# Side-chain preferences of a minibinder for a gammaproteobacterial PH domain-containing protein

The target is a PH domain-containing protein from Gammaproteobacteria, possibly a single domain of it: MTTAEHSEDFLRWYKALQQIAQQSESQWLVSADLNTHFGAYQKGLSPEEEFAELDELAQWRGCGCGGS

The starting design is a 79-residue minibinder: SPFLSLAERLLVAEIRREVPKLRKKMKKYGKRRPAARMEFDMLVRRLNRKMREGDVETAIKLHGMIRGLVEEVEALALQ

Structure prediction before any mutation:
Amino acid sequence: MTTAEHSEDFLRWYKALQQIAQQSESQWLVSADLNTHFGAYQKGLSPEEEFAELDELAQWRGCGCGGS
Amino acid sequence: SPFLSLAERLLVAEIRREVPKLRKKMKKYGKRRPAARMEFDMLVRRLNRKMREGDVETAIKLHGMIRGLVEEVEALALQ
Repeated sequence: MTTAEHSEDFLRWYKALQQIAQQSESQWLVSADLNTHFGAYQKGLSPEEEFAELDELAQWRGCGCGGS
Repeated sequence: SPFLSLAERLLVAEIRREVPKLRKKMKKYGKRRPAARMEFDMLVRRLNRKMREGDVETAIKLHGMIRGLVEEVEALALQ
């Protein structure tokens, strides 16, 4: 009970983000440190939009071919 | 933006201190996982770029992914 990371709306949003990652077998993309994702919540991104950004940031495999 | 608040500067400083520790763990536990080591190196390069650009929000996300990758590799090595 100390900071903005304890907002009930934020915690609900974060749990939704975790569920999306779990459904996609990509739980490692979502940090256990709530502060990692708080900025996305404050900007008004949905959990789905935040997950899409995380997936894109991690998606080296599609670009690792170097255009070959 | 190149302008960083005090809180953002402190977060970047903490990330810079943690990455070498994460690299040590990846070196120790990722010896037989070259794909994981390549992914670690790619994520660290992106992290360093985002910190130089002042994109602290993205840097925080990348740092979280790097920790998650290292934790997964460590867990697999200790099984």

The site is largely helical. Target W28, L29, L54, L57, A58 and W60 form a hydrophobic surface, bordered by the charged K43, E50 and E53. The binder's third helix sets M65 against this surface and pairs E57 and K61 with the charges, while its second helix contributes E39, M42, L43 and R46.

All structures and binding effects described here are computed estimates, which experiments would have to confirm. Each round applies one or more swaps to the current lead, the best-ranked binder so far, and is judged against it.

## The third helix and its charged edge

The first round introduces E57→A/L62→A. Binder E57 forms a salt bridge with target K43, and binder L62 grazes target L57. The variant ranks lower than the starting design and cannot be placed reliably on the target. Alanine removes both a charge and hydrophobic bulk, and either loss could be responsible.

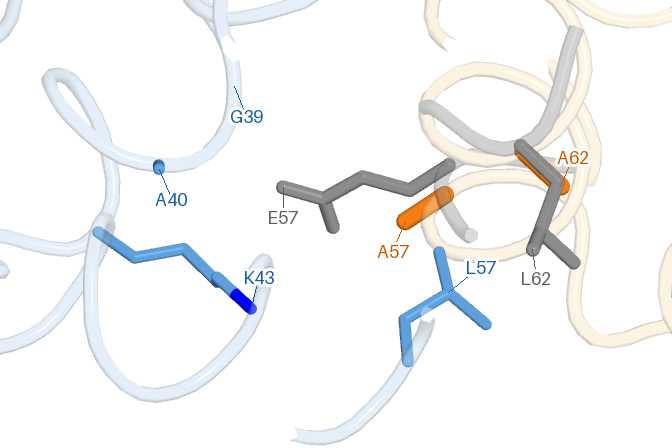
E57→A/L62→A beside target G39, A40, K43 and L57, with old side chains gray, new ones orange and target residues blue. Throughout, dashed lines are the polar contacts of just the one model drawn; the text follows the consensus of the predictions, so the two can differ.

E72→S shortens a glutamate that only brushes target W28. The ranking is essentially unchanged, so the starting design stays. Serine makes no lasting contact with the target, which suggests that the glutamate contributes little.

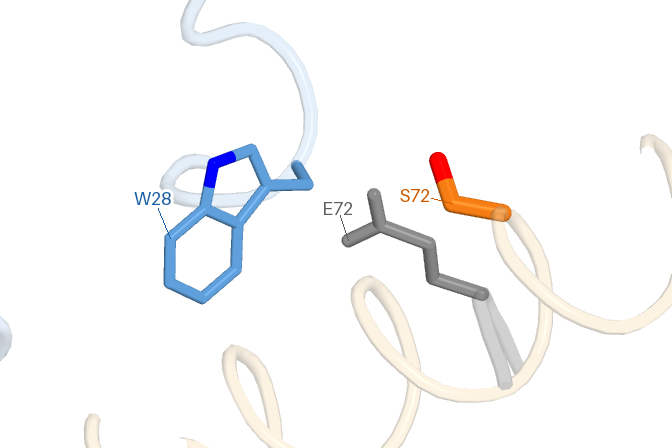
E72→S beside target W28.

M65→I alters the residue lying against target W28, L29, L54, L57 and A58. This design scores above the start and becomes the current lead. Isoleucine keeps those partners except A58, while binder E39 loses its packing against target W60. The contacts do not explain the gain, although a less flexible side chain may cost less to immobilize.

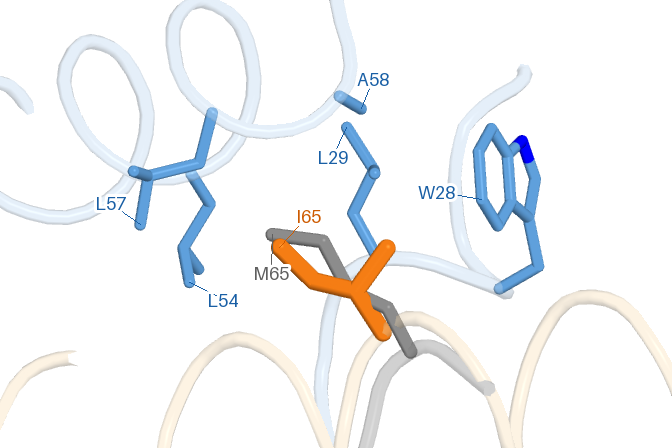
M65→I among target W28, L29, L54, L57 and A58.

With E57→W, tryptophan replaces the salt-bridge partner of target K43. The result ranks lower, and its binding mode is uncertain. Loss of the charge pair is a plausible cause shared with the earlier alanine, though the ring's bulk may also matter.

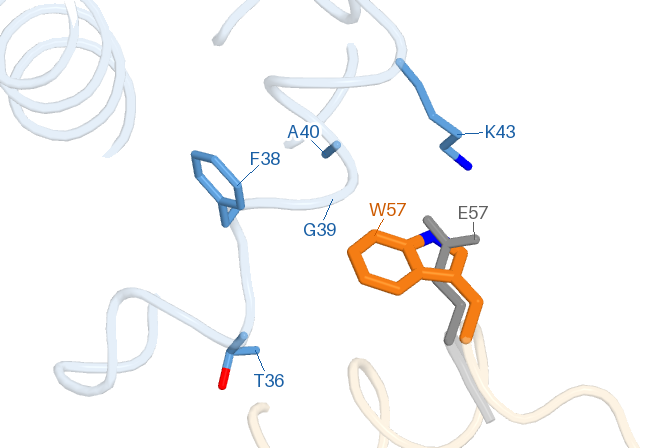
E57→W near target T36, F38, G39, A40 and K43.

## Both helices around target L57 and W60

R45→A/L62→A combines an arginine lacking any persistent target contact with a leucine that now rests on target L57. The pair scores below the current lead and yields no dependable complex. Both variants containing L62→A have fallen, hinting that the leucine matters, but neither isolates it.

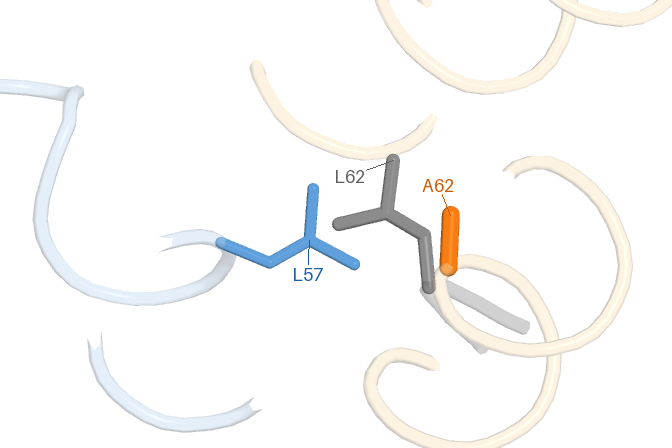
L62→A beside target L57.

The next round makes E39→V/G64→Q. Binder E39 lightly contacts target W28, A58 and W60, and binder G64 skims target W28 and S31. This variant ranks lower, with its placement unresolved. Glutamine may crowd a close approach between the chains, or valine may suit the second helix poorly.

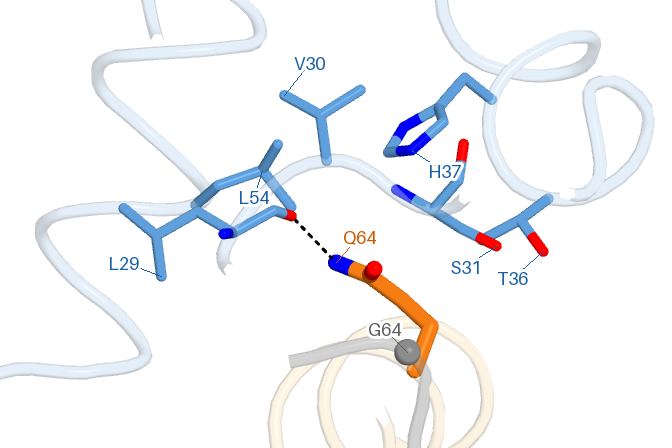
G64→Q with target L29, V30, S31, T36, H37 and L54.

L43→V/R46→Y changes a leucine at the fringe of target L57 and A58, and an arginine hydrogen-bonded to the backbone of target L57. The design scores far below the current lead. No trustworthy arrangement emerges, but tyrosine may be unable to reproduce the backbone bond, and valine has less reach than leucine.

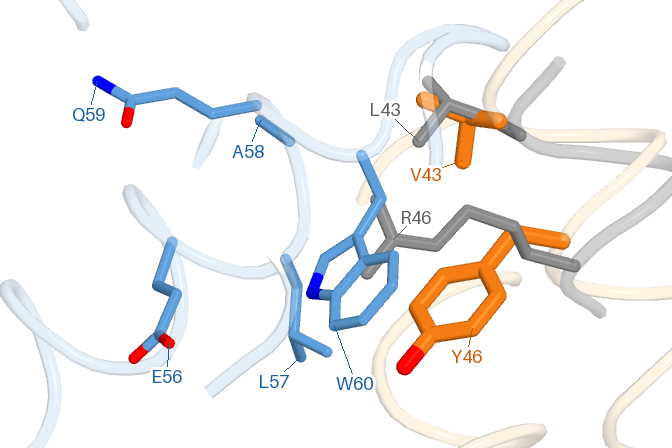
L43→V/R46→Y facing target E56, L57, A58, Q59 and W60.

In E39→D/L62→I, the glutamate loosely touching target W28, A58 and W60 is shortened, and the leucine on target L57 becomes its isomer. Together the swaps rank lower. Binder D39 meets target R61 in a salt bridge, I62 still contacts target L57, and binder R46 gains packing against target W60. These contacts leave the decline unexplained: extra interactions need not mean stronger predicted binding.

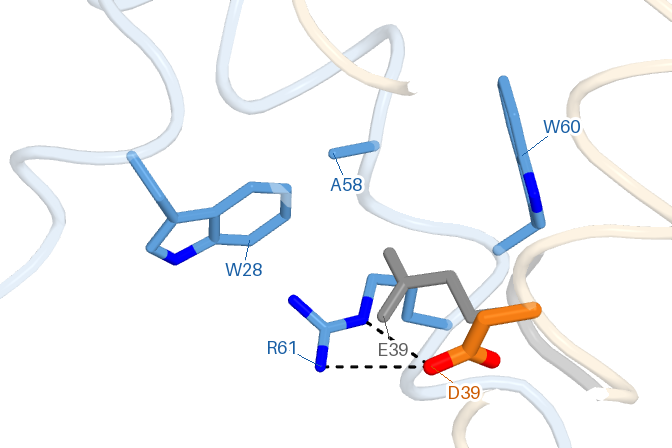
E39→D with target W28, A58, W60 and R61.

L43→R/K61→R introduces two arginines. Binder L43 grazes target L57 and A58, while binder K61 bridges to target E50 and E53, lies along L54 and L57, and sits near the like charge of K43. The variant ranks far lower and has no well-defined position on the target. A charge at binder position 43 may be costly beside nonpolar residues, or arginine may fit the lysine's space badly.

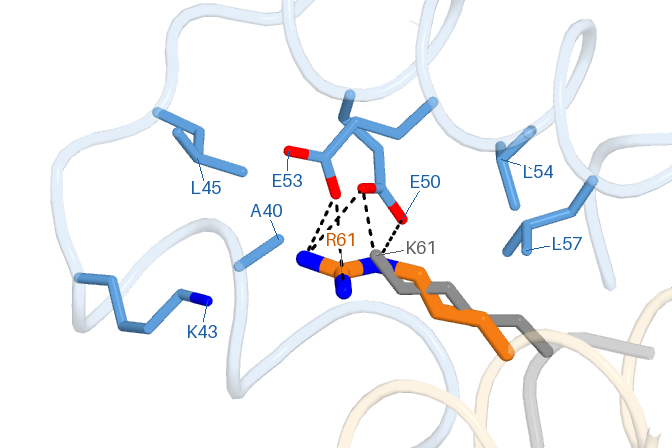
K61→R amid target A40, K43, L45, E50, E53, L54 and L57.

## The surface around target W28

M38→V/G68→Y exchanges a methionine with no regular target partner and a glycine just within reach of target W28. It scores far below the current lead, without a credible bound structure. Tyrosine could obstruct the approach of the tryptophan, although an effect of valine on the binder's helix cannot be excluded.

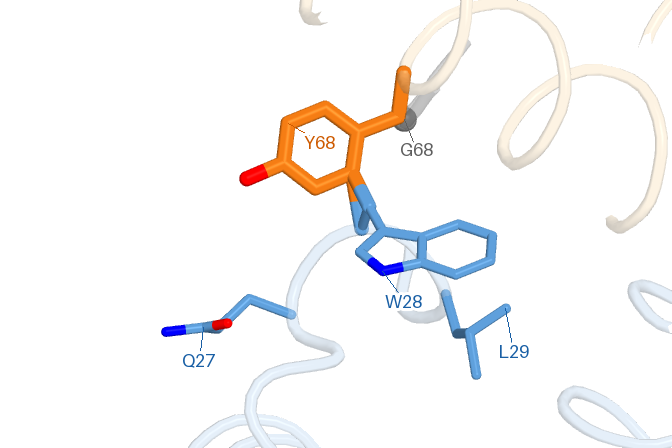
G68→Y beside target Q27, W28 and L29.

Two leucines change in L62→F/L69→I, the first resting against target L57 and the second against target W28. The combination ranks far lower, and the complex is poorly defined. Since both replacements remain hydrophobic, shape probably matters at one or both positions.

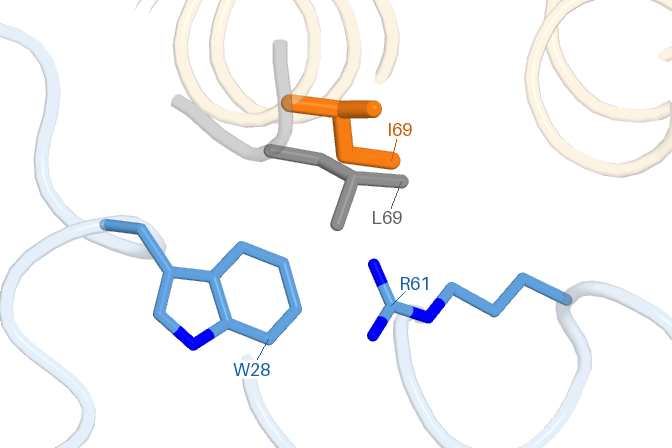
L69→I with target W28 and R61.

G64→Q/I65→F enlarges adjacent residues: the glycine bordering target W28 and S31, and the isoleucine seated on target W28, L29, L54 and L57. The design scores far below the current lead, and its contacts cannot be assigned. Overfilling the center of the interface is a reasonable inference, consistent with the earlier G64→Q variant, though neither swap is tested alone.

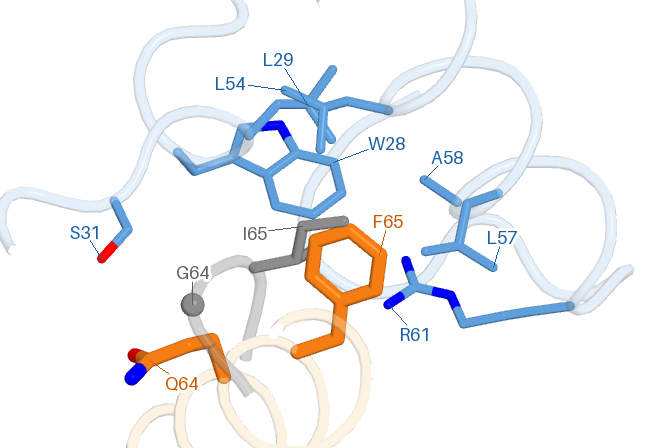
G64→Q/I65→F among target W28, L29, S31, L54, L57, A58 and R61.

L69→V trims a leucine that leans on target W28. The smaller residue ranks lower, leaving the binder's orientation in doubt. Valine may fall short of the ring, and it shares with the earlier isoleucine a branch near the backbone that may fit poorly here.

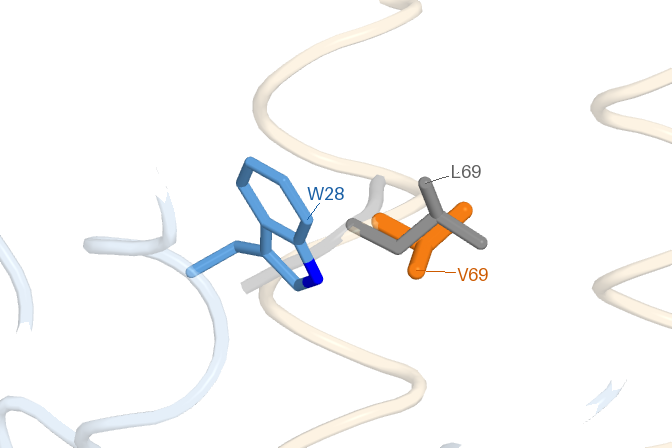
L69→V beside target W28.

## The second helix and the target backbone

L43→E puts an acid in place of the leucine that skirts target L57 and A58. This single swap ranks far lower and gives no reliable model of the complex. A carboxylate is probably unwelcome beside nonpolar groups and backbone carbonyls, so even a residue with light contacts can be tightly constrained.

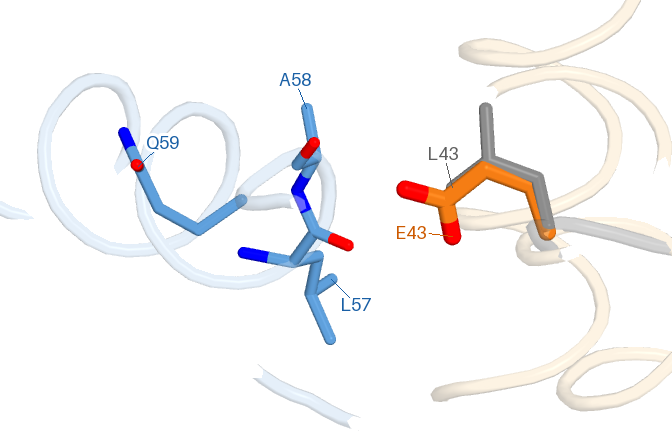
L43→E, overlaid on the earlier design's pose, with target L57, A58 and Q59.

E39→M/R46→K replaces the glutamate at the margin of target W28, A58 and W60, and the arginine bonded to the backbone of target L57. The pair ranks higher and is carried forward as the current lead. Binder M39 settles against both tryptophans, while K46 hydrogen-bonds to the backbone of target L57, Q59 and R61. Methionine plausibly suits aromatic faces, and lysine's ammonium group suits clustered carbonyls, but their contributions cannot be separated.

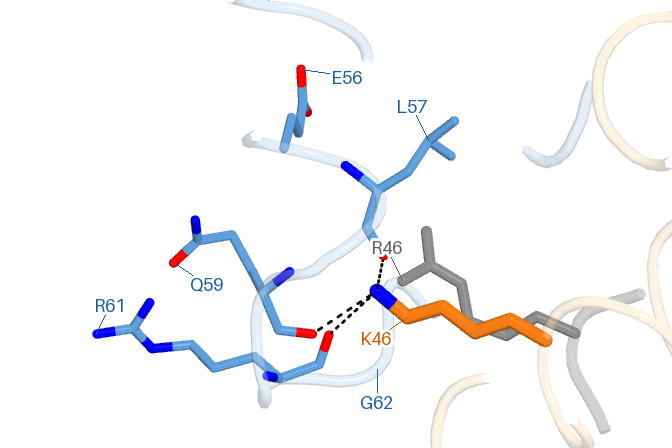
R46→K with target E56, L57, Q59, R61 and G62.

L43→Y/D55→Q alters the leucine brushing target L57 and A58, along with a binder loop residue that has no stable target contact. The variant scores below the current lead. Tyrosine lies against target W28 and A58 and bonds to the latter's backbone, while the glutamine remains unengaged. However, binder K46 loses its bond to target R61, and binder L62 its packing against target L57, suggesting that the ring is accommodated at its neighbors' expense.

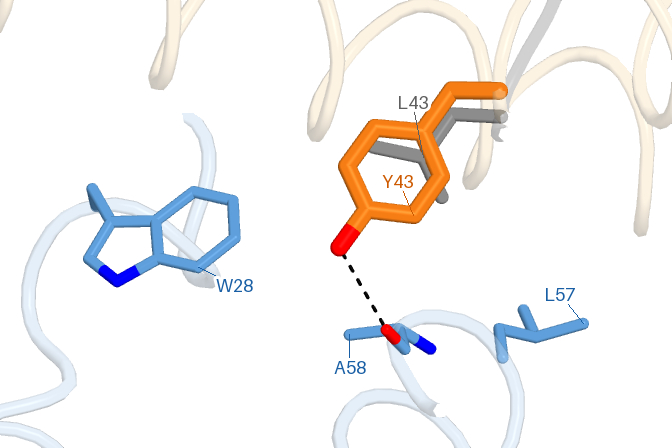
L43→Y beside target W28, L57 and A58.

## The polar rim and center of the third helix

E57→K/K61→E reverses two charges. Binder E57 pairs with target K43; binder K61, also near that lysine, pairs with target E50 and E53 and lies across L54 and L57. The reversal ranks far lower, with no convincing docked arrangement. Although net charge is preserved, each new residue would face its own sign, making repulsion the likely cause.

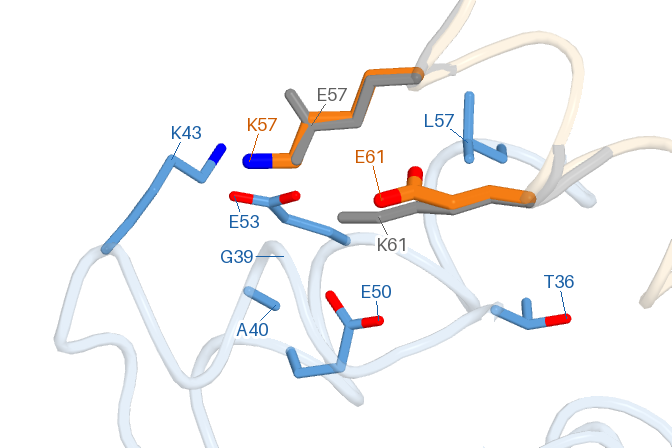
E57→K/K61→E, overlaid on the earlier design's pose, with target T36, G39, A40, K43, E50, E53 and L57.

R67→E reverses the charge of an arginine that hydrogen-bonds to target S31 in the starting design but has no consistent partner in the current lead. Glutamate scores above arginine, and the swap is kept. It makes only glancing contact with target S31, so direct contacts offer little explanation.

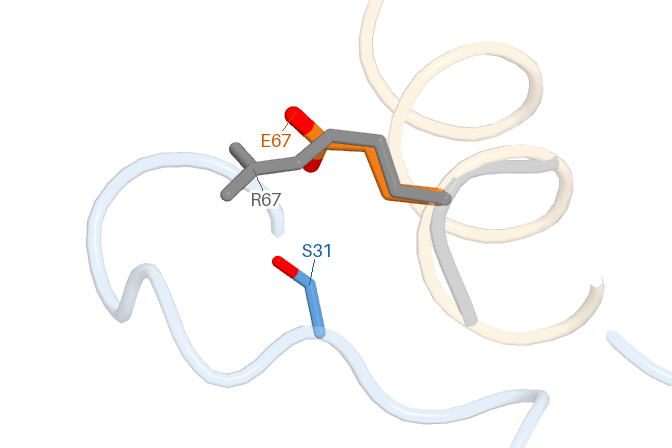
R67→E beside target S31.

I65→M/E72→M changes the isoleucine against target W28, L29, L54 and L57, and the glutamate at the edge of target W28. The design ranks higher and becomes the current lead. Binder M65 contacts target L29, L54, L57 and A58, while M72 covers target W28. Binder M42 gains packing against target A58, and binder L43 against W28, whereas binder K61 loses it against target L57. Because isoleucine earlier outranked methionine at position 65, and serine at 72 was neutral, the new hydrophobic contact at 72 may be what helps, but the swaps could also act jointly.

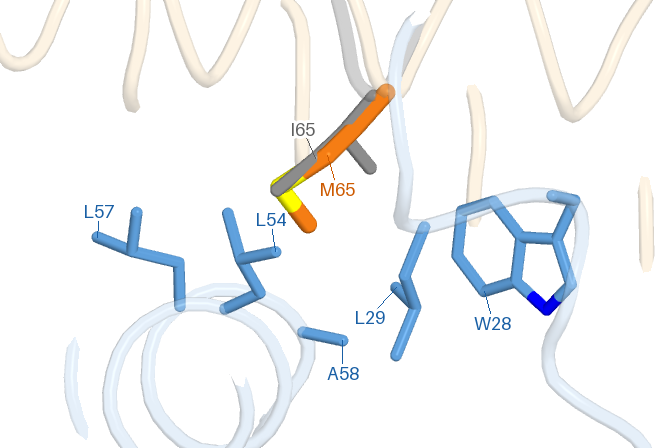
I65→M among target W28, L29, L54, L57 and A58.

## The interface as a whole

The best design overall carries E39→M/R46→K/R67→E/E72→M, with position 65 restored to methionine. It ranks far higher than the start, and its interface is predicted with confidence.

Its sequence is: SPFLSLAERLLVAEIRREVPKLRKKMKKYGKRRPAARMMFDMLVRKLNRKMREGDVETAIKLHGMIEGLVEMVEALALQ

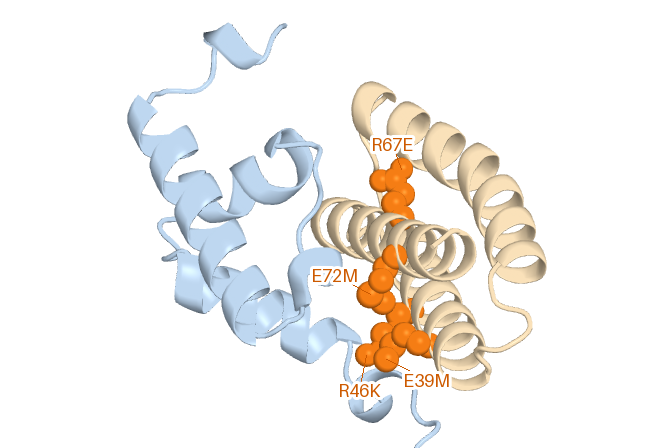
The final complex, with the target pale blue, the binder pale orange and side chains that differ from the start as orange spheres.

The predictions favor a binder that covers the target's hydrophobic surface with methionines and leucines. Target W28 is surrounded by binder M39, L43, L69 and M72, while binder M38 and M42 meet target W60, and binder T58 and L62 meet target L57. At the center, binder position 65 accepts methionine or isoleucine.

Around this core, the predictions favor an acid at binder position 57 facing target K43, lysine at 61 facing target E50 and E53, and a flexible hydrogen-bond donor such as lysine at 46 for the target backbone. Glutamate is preferred to arginine at 67, for unclear reasons.

They disfavor reversing the salt bridges, placing charge at binder position 43 and shortening L69. Larger residues at binder G64 and G68, and aromatic rings at 43, 46, 62 and 65, also appear best avoided, although that evidence comes entirely from paired swaps.